# A minibinder against a Spirosoma DUF2442 domain-containing protein

The surface covered by the binder on this target, a DUF2442 domain-containing protein from Spirosoma, centred on hydrophobic side chains projecting from beta strands. Acidic residues bordered that patch, and a loop, a lysine and the target's N-terminal segment completed the site. All structures and binding outcomes described here were predicted by computation, and none was measured.

Target sequence: MSPEPVSISELPVLANVWIDDSRVHFDLEDGRSVAWPLSWSVILTNATPEQRQRFSFSAYHVFWDELDEIIGIKNVLYPPTRLTSKQERLAT

Starting binder, 85 residues: GPKLLVSEETLAKARRMLRRGFGIDAVVSSDGYKVIAEVDARATVSDFEIIHLLKSILVLDGAKFENGAPASHATPENFEIRRVN

The two are predicted to dock like this:
Amino acid sequence: MSPEPVSISELPVLANVWIDDSRVHFDLEDGRSVAWPLSWSVILTNATPEQRQRFSFSAYHVFWDELDEIIGIKNVLYPPTRLTSKQERLAT
Amino acid sequence: GPKLLVSEETLAKARRMLRRGFGIDAVVSSDGYKVIAEVDARATVSDFEIIHLLKSILVLDGAKFENGAPASHATPENFEIRRVN
């Protein structure tokens, strides 16, 4: 039996997002906090500190409109087994 | 129902974000009432996940219905996912 993807209705809602020099931080409405390394995104790594701070977020995603970068809490909590590098997509 | 006003720039952003966030190629358009995403039939991302991302983009871009209601009032009926080969 192949595993089913986690549905969006089972995901925690983002309460806050903040970014320091090394990580994106997700504060969740269920009380958890999760940090995600900037180095996992070539886009964010190559961005200026000011560009990293210009984001918006919704219930389940963080958007950097200027950079065309998006991080969803689903992939933070349940990363795909064979995740294609975002770095690779940008280099091509 | 009232028309849902979505700019071409927002539709183009939606296409880029579907590619970046879900790894899927899509044609994203509007008929004035619905945002329509045409995605590869082999894509495994659910209709609900695509709709939620599309709605999030509309809300963040400040899209509105013609009567002034914000895109946060959009329901699944304001979106159509077509799985195409």

The binder presented two helices. On helix 1, K13, R16 and R20 formed salt bridges with target D65, D68 and E69, respectively. Binder M17 joined L53, I57 and L60 of helix 2 around target F63. Each mutant was made from, and compared with, the best design so far, called the incumbent.

## The charged rim and the hydrophobic centre

The first mutant combined G21L+E49Q. Binder G21, on helix 1, had only grazed target I70 and N75, while E49, on helix 2, had formed a salt bridge with target K74. The pair ranked far lower than the start and could not be placed reliably on the target. Losing the charge or adding bulk at the glycine could each have done harm, and this mutant did not separate them.

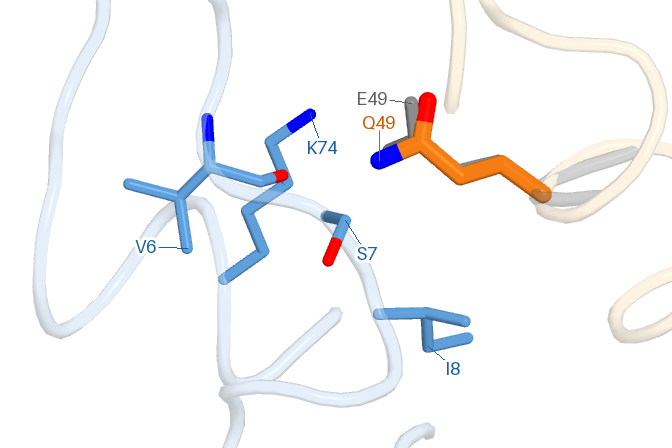
E49Q overlaid on the earlier design's pose, with the old side chain gray, the new one orange, and target V6, S7, I8 and K74 blue. Dashes in these pictures mark polar contacts in a single prediction; the discussion ignores those that don't recur across predictions.

I57P replaced a binder isoleucine that had rested against target F63. This mutant also ranked far lower, with no dependable binding arrangement. Proline lacks the backbone NH needed for helical hydrogen bonding, so it probably distorted helix 2 as well as removing a hydrophobic contact.

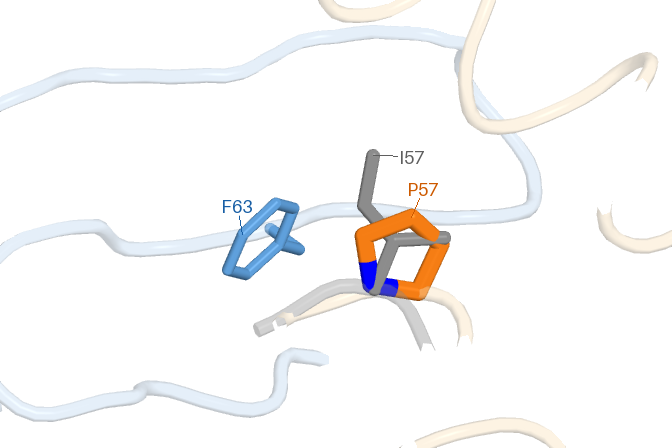
I57P overlaid on the earlier design's pose, beside target F63.

One turn along the helix, L60A shortened a leucine that had touched target S56 and F63. It ranked lower, and its position on the target was uncertain. Alanine favors helices, so the likelier cost was the loss of the leucine's fit against the target.

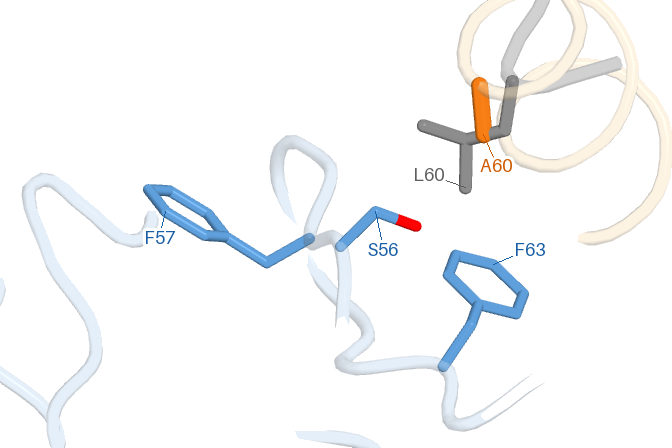
L60A with target S56, F57 and F63.

On helix 1, R20K replaced an arginine that had lain against target I43, E69 and I70, pairing its charge with E69. The mutant ranked lower and yielded no trustworthy pose. Because lysine kept the positive charge, the result suggested a role for arginine's reach or its flat guanidinium group, which can donate several hydrogen bonds.

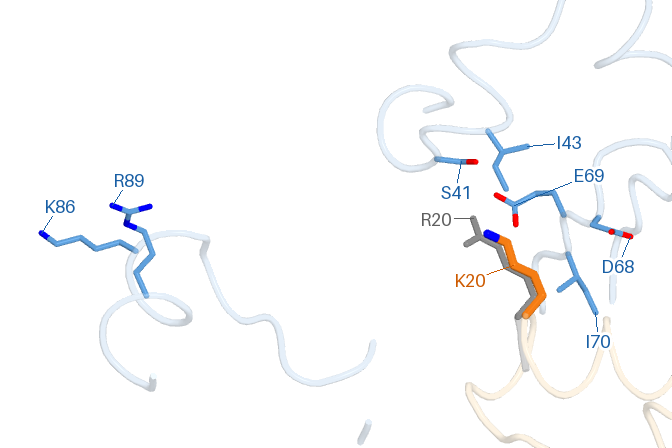
R20K among target residues including I43, D68, E69 and I70.

E49V put a small hydrophobic side chain in place of the binder glutamate paired with target K74. It ranked far below the incumbent, and its contacts could not be established. Loss of the salt bridge was a plausible cause, perhaps compounded by valine's poor fit to helical geometry.

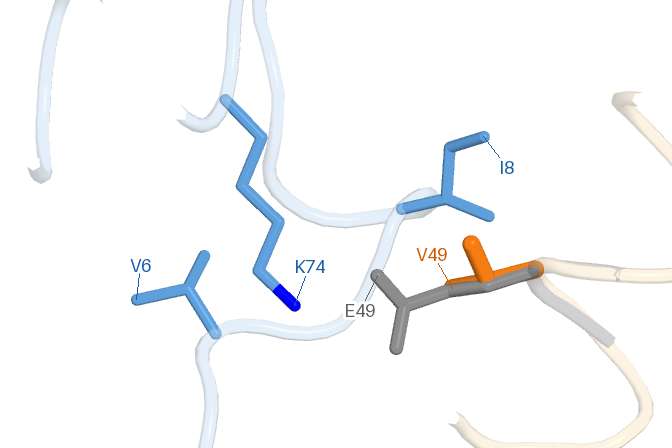
E49V overlaid on the earlier design's pose, near target V6, I8 and K74.

With R20V, valine replaced the binder arginine that had spanned target I43, E69 and I70. The outcome was a lower rank, again without a settled pose. Valine offered neither charge nor length, and together with the lysine result this implied a preference for arginine itself. The starting design remained the incumbent.

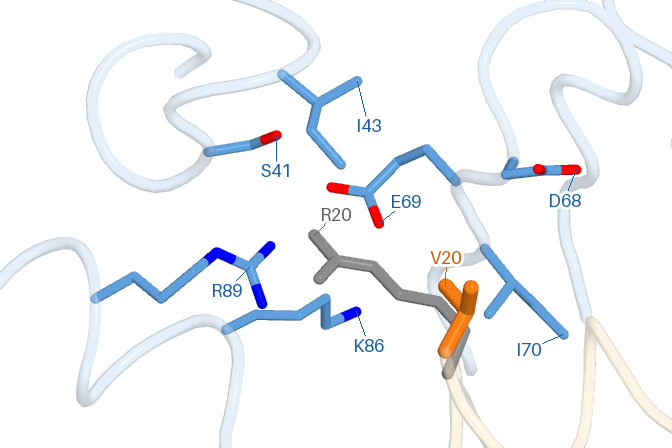
R20V among target residues including I43, D68, E69 and I70.

## Helix 2 and the target's N-terminal segment

F48D replaced a binder phenylalanine that had made no consistent contact with the target. The mutant ranked far higher and became the incumbent. D48 only brushed target I8, too little to explain so large a change. Removing an aromatic group with no steady partner on the target may have helped, as may placing an aspartate near the start of a helix, where negative charge is often favorable.

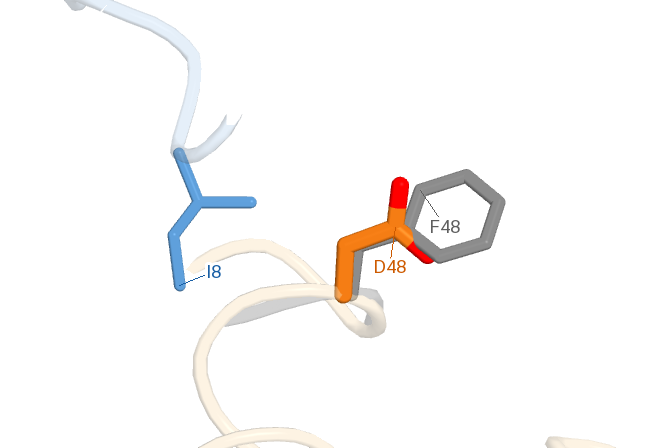
F48D beside target I8.

With D48 carried forward, E49D shortened the binder's acidic partner for target K74 by one methylene group. The rank was essentially unchanged, and the replacement was not kept. D49 preserved the salt bridge, lay against target I8 and hydrogen-bonded to its backbone, while binder D48 gained hydrogen bonds to target S7 and S9. However, binder L53 lost contact with target H61 and F63, so gains at the edge may have been offset in the centre.

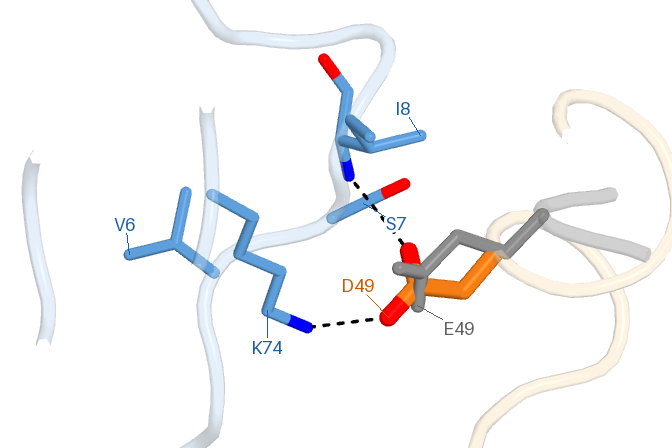
E49D with target V6, S7, I8 and K74.

## Helix 2 along the target's loop

S56Q+L60V changed two binder residues that had both touched target F63. Binder S56 had also hydrogen-bonded to target S58, and binder L60 had met the target's own S56. The mutant ranked far lower, and no reliable complex emerged. Glutamine might have been too long for the serine's space, or valine a poor substitute for leucine, but neither could be singled out.

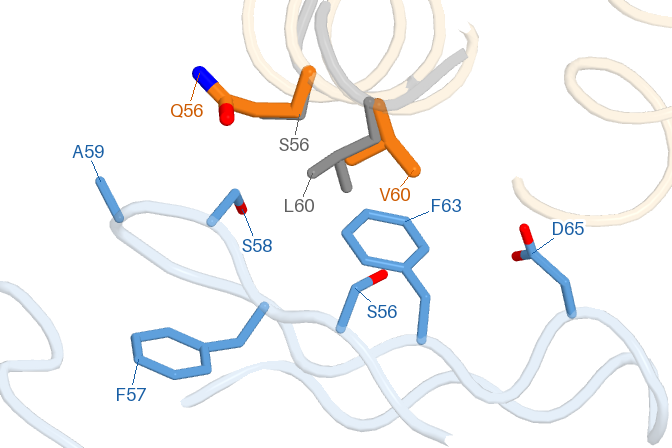
S56Q+L60V overlaid on the earlier design's pose, with target residues including S56, S58, A59 and F63.

L60V was then made alone, replacing the leucine that had contacted target S56 and F63. It too ranked far lower, so valine was sufficient for a large drop in this background. V60 still reached target F63 and now met F57 and S58 in place of S56. Those contacts did not explain the penalty, though a shorter, beta-branched side chain may have changed how the helix sat.

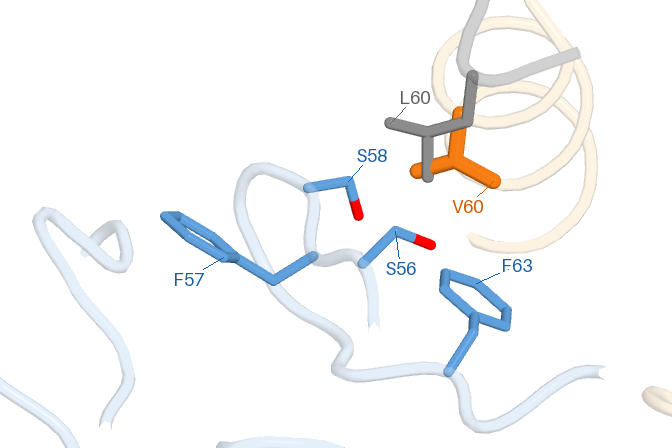
L60V with target S56, F57, S58 and F63.

S56D placed a carboxylate where the binder's serine had hydrogen-bonded to target S58 and touched F63. Ranking higher, this mutant took over as incumbent. D56 lay against target S58 and F63 and formed hydrogen bonds to the backbone of A59, Y60 and H61, as well as to the H61 side chain. Consecutive backbone NH groups can cradle a carboxylate, which probably accounted for the gain. Elsewhere, binder D48 engaged target I8, including its backbone, and binder L60 reached target S58, while binder L53 lost target F63.

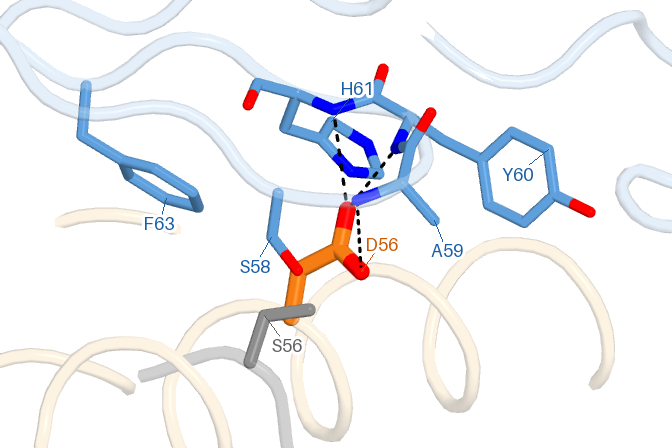
S56D with target S58, A59, Y60, H61 and F63.

E49D+L60V was added to the design carrying F48D+S56D. There, binder E49 had contacted target I8 and K74, and binder L60 had covered target S56, F57, S58 and F63. The mutant ranked higher, and both replacements were carried forward. V60 kept the leucine's partners, and D49 retained the salt bridge while adding a hydrogen bond to the backbone of target I8. Binder D48 gained hydrogen bonds to target S9 but lost its packing against I8, and binder V59 met target S58.

Neither replacement had helped alone in the earlier background. With D56 holding the loop, the shorter side chains may have let helix 2 settle differently, but the gain could not be assigned to either one.

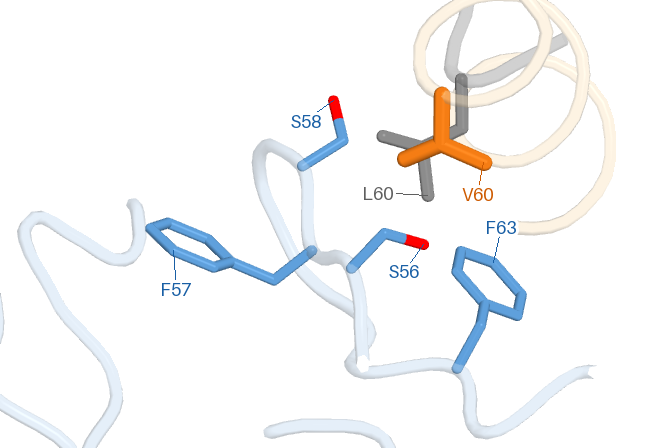
The L60V replacement of E49D+L60V, with target S56, F57, S58 and F63.

## Helix 1 and the margins of the interface

M17H replaced the binder methionine that had lain across target F63, D68 and I70. It ranked about level with the incumbent, which stayed in place. H17 kept target F63, lost the other partners and hydrogen-bonded to target D65. The polar contact may have roughly compensated for the reduced packing.

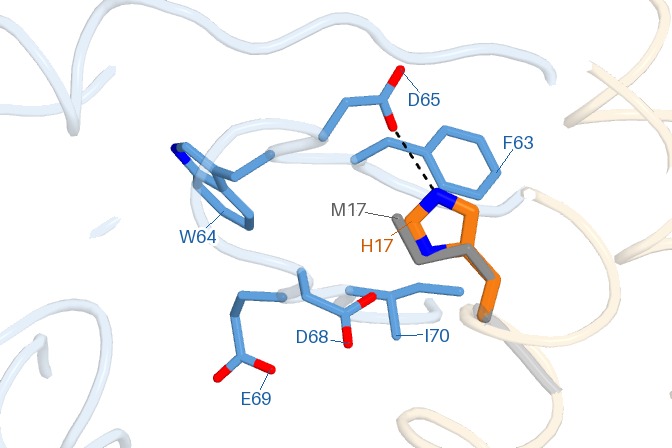
M17H among target residues including F63, D65, D68 and I70.

G21L, now on its own, enlarged a binder glycine that had only skimmed target I70. The rank hardly moved, and glycine was retained. L21 rested against I70, apparently finding room but adding little. This cast suspicion on E49Q in the first mutant, although the background had changed since then.

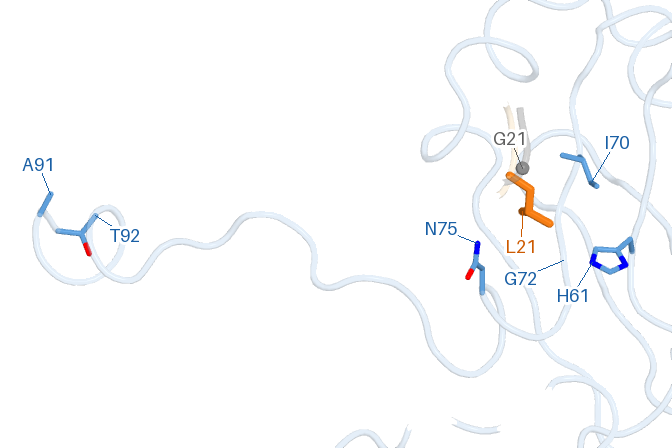
G21L among target residues including H61, I70, G72 and N75.

At the neighbouring position, F22K replaced a binder phenylalanine with no lasting target contact. The mutant ranked about the same and was set aside. K22 made only glancing contact with target H61, which suggested that the position lay too far out to contribute much.

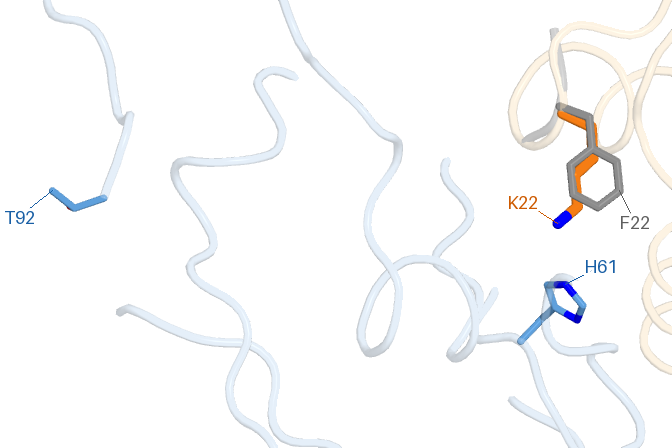
F22K with target H61 and T92.

M17F+D48A altered both helices. Binder M17 had touched target F63, D68 and I70, and binder D48 had hydrogen-bonded to target I8 and S9. No clear change in rank followed, and neither replacement was kept. F17 had the same partners as methionine, whereas A48 lost the hydrogen bonds and just grazed target S7 and I8. Binder H52 gained target S9, and binder D49 lost its packing against target K74. Unless F17 masked a loss, the hydrogen bonds of D48 were dispensable here.

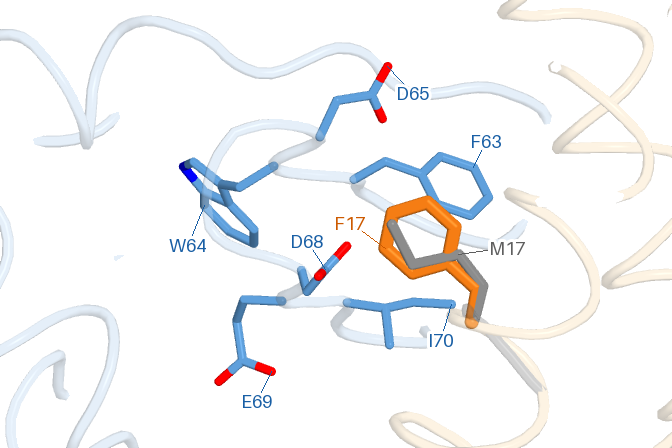
The M17F replacement of M17F+D48A, among target residues including F63, D68 and I70.

G21H introduced a polar ring at the binder glycine that had lightly touched target I70. It ranked on a par with the incumbent and was not adopted. H21 contacted target H61 and I70, but binder K13 and R20 lost their packing against target D65 and E69, respectively. The same losses had accompanied G21L, so added bulk may have nudged helix 1 and traded one contact for another.

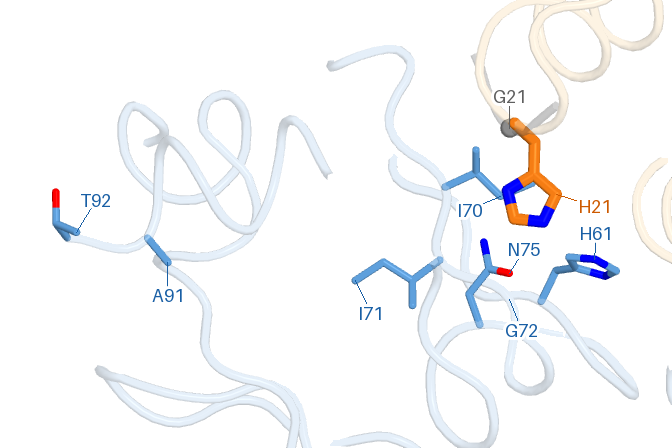
G21H among target residues including H61, I70, G72 and N75.

On helix 2, H52Q replaced a histidine that had sat against target I8 and Y60. This left the rank much as it was, and histidine stayed. Q52 kept both partners and added target S9, while binder D49 lost its packing against target K74. Glutamine, polar and of similar reach, seemed able to fill the same role without a ring.

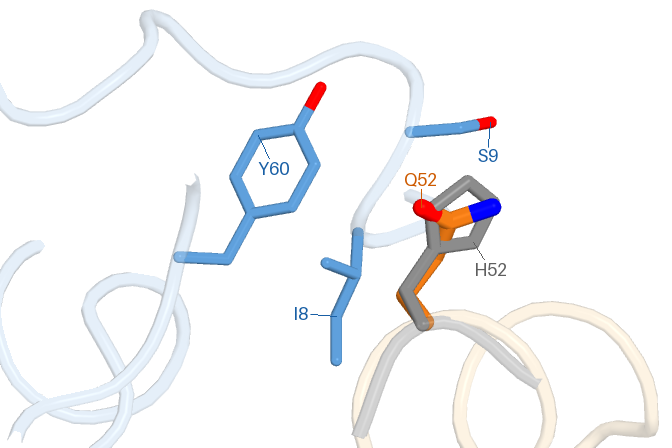
H52Q with target I8, S9 and Y60.

M17F alone put an aromatic ring where the binder's methionine had met target F63, D68 and I70. The mutant ranked about equal to the incumbent and did not displace it. F17 touched the same residues, apparently serving as an equivalent hydrophobic group. It was therefore unlikely to have hidden a large cost of D48A, which suggested that the earlier gain from F48D owed much to removing phenylalanine.

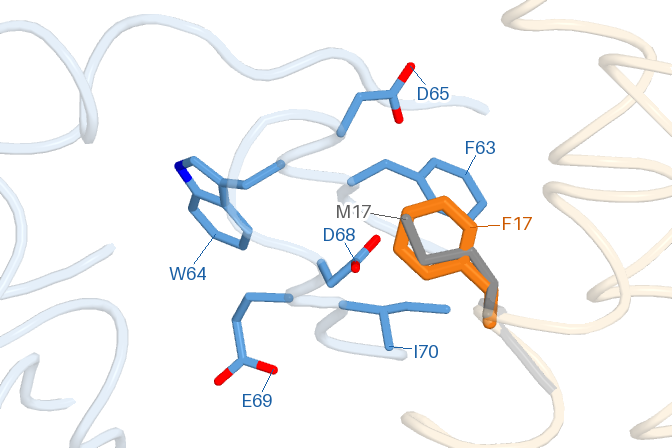
M17F among target residues including F63, D68 and I70.

## The interface as a whole

The best design carried F48D+E49D+S56D+L60V, all on helix 2. It ranked far higher than the start, and its interface was predicted with confidence.

Final binder: GPKLLVSEETLAKARRMLRRGFGIDAVVSSDGYKVIAEVDARATVSDDDIIHLLKDILVVDGAKFENGAPASHATPENFEIRRVN

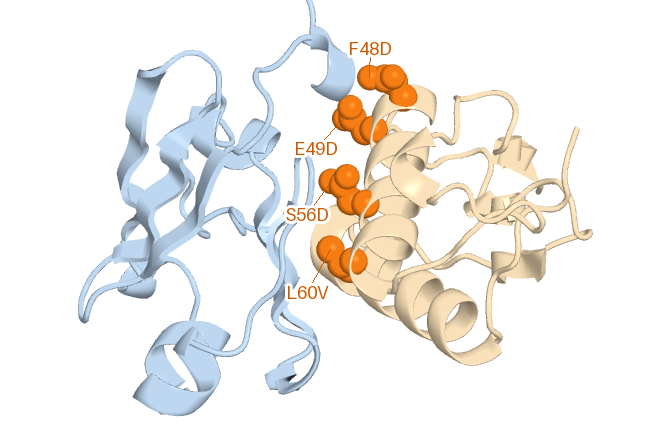
The whole final complex, with the target pale blue, the binder pale orange, and side chains that differ from the start as orange spheres.

The predictions favored a hydrophobic centre over target F63 and I70, supplied by binder M17, L53, I57 and residue 60, with specific polar contacts around it. They favored aspartate at binder position 56, facing the backbone of target A59 to H61, an acidic residue at 49 for target K74, and arginine at 20 for target E69. At binder position 48, aspartate was much preferred to phenylalanine, and alanine appeared acceptable in a double mutant. Position 60 depended on context: leucine was preferred while the binder carried S56, and valine ranked well only alongside D49 and D56.

Binder positions 17, 21, 22 and 52 tolerated the single replacements tried, without a predicted gain in binding, and the salt bridges of K13 and R16 persisted but were never tested. The predictions argued against proline at 57 within helix 2, lysine or valine at 20, alanine at 60, phenylalanine at 48, and loss of the negative charge at 49.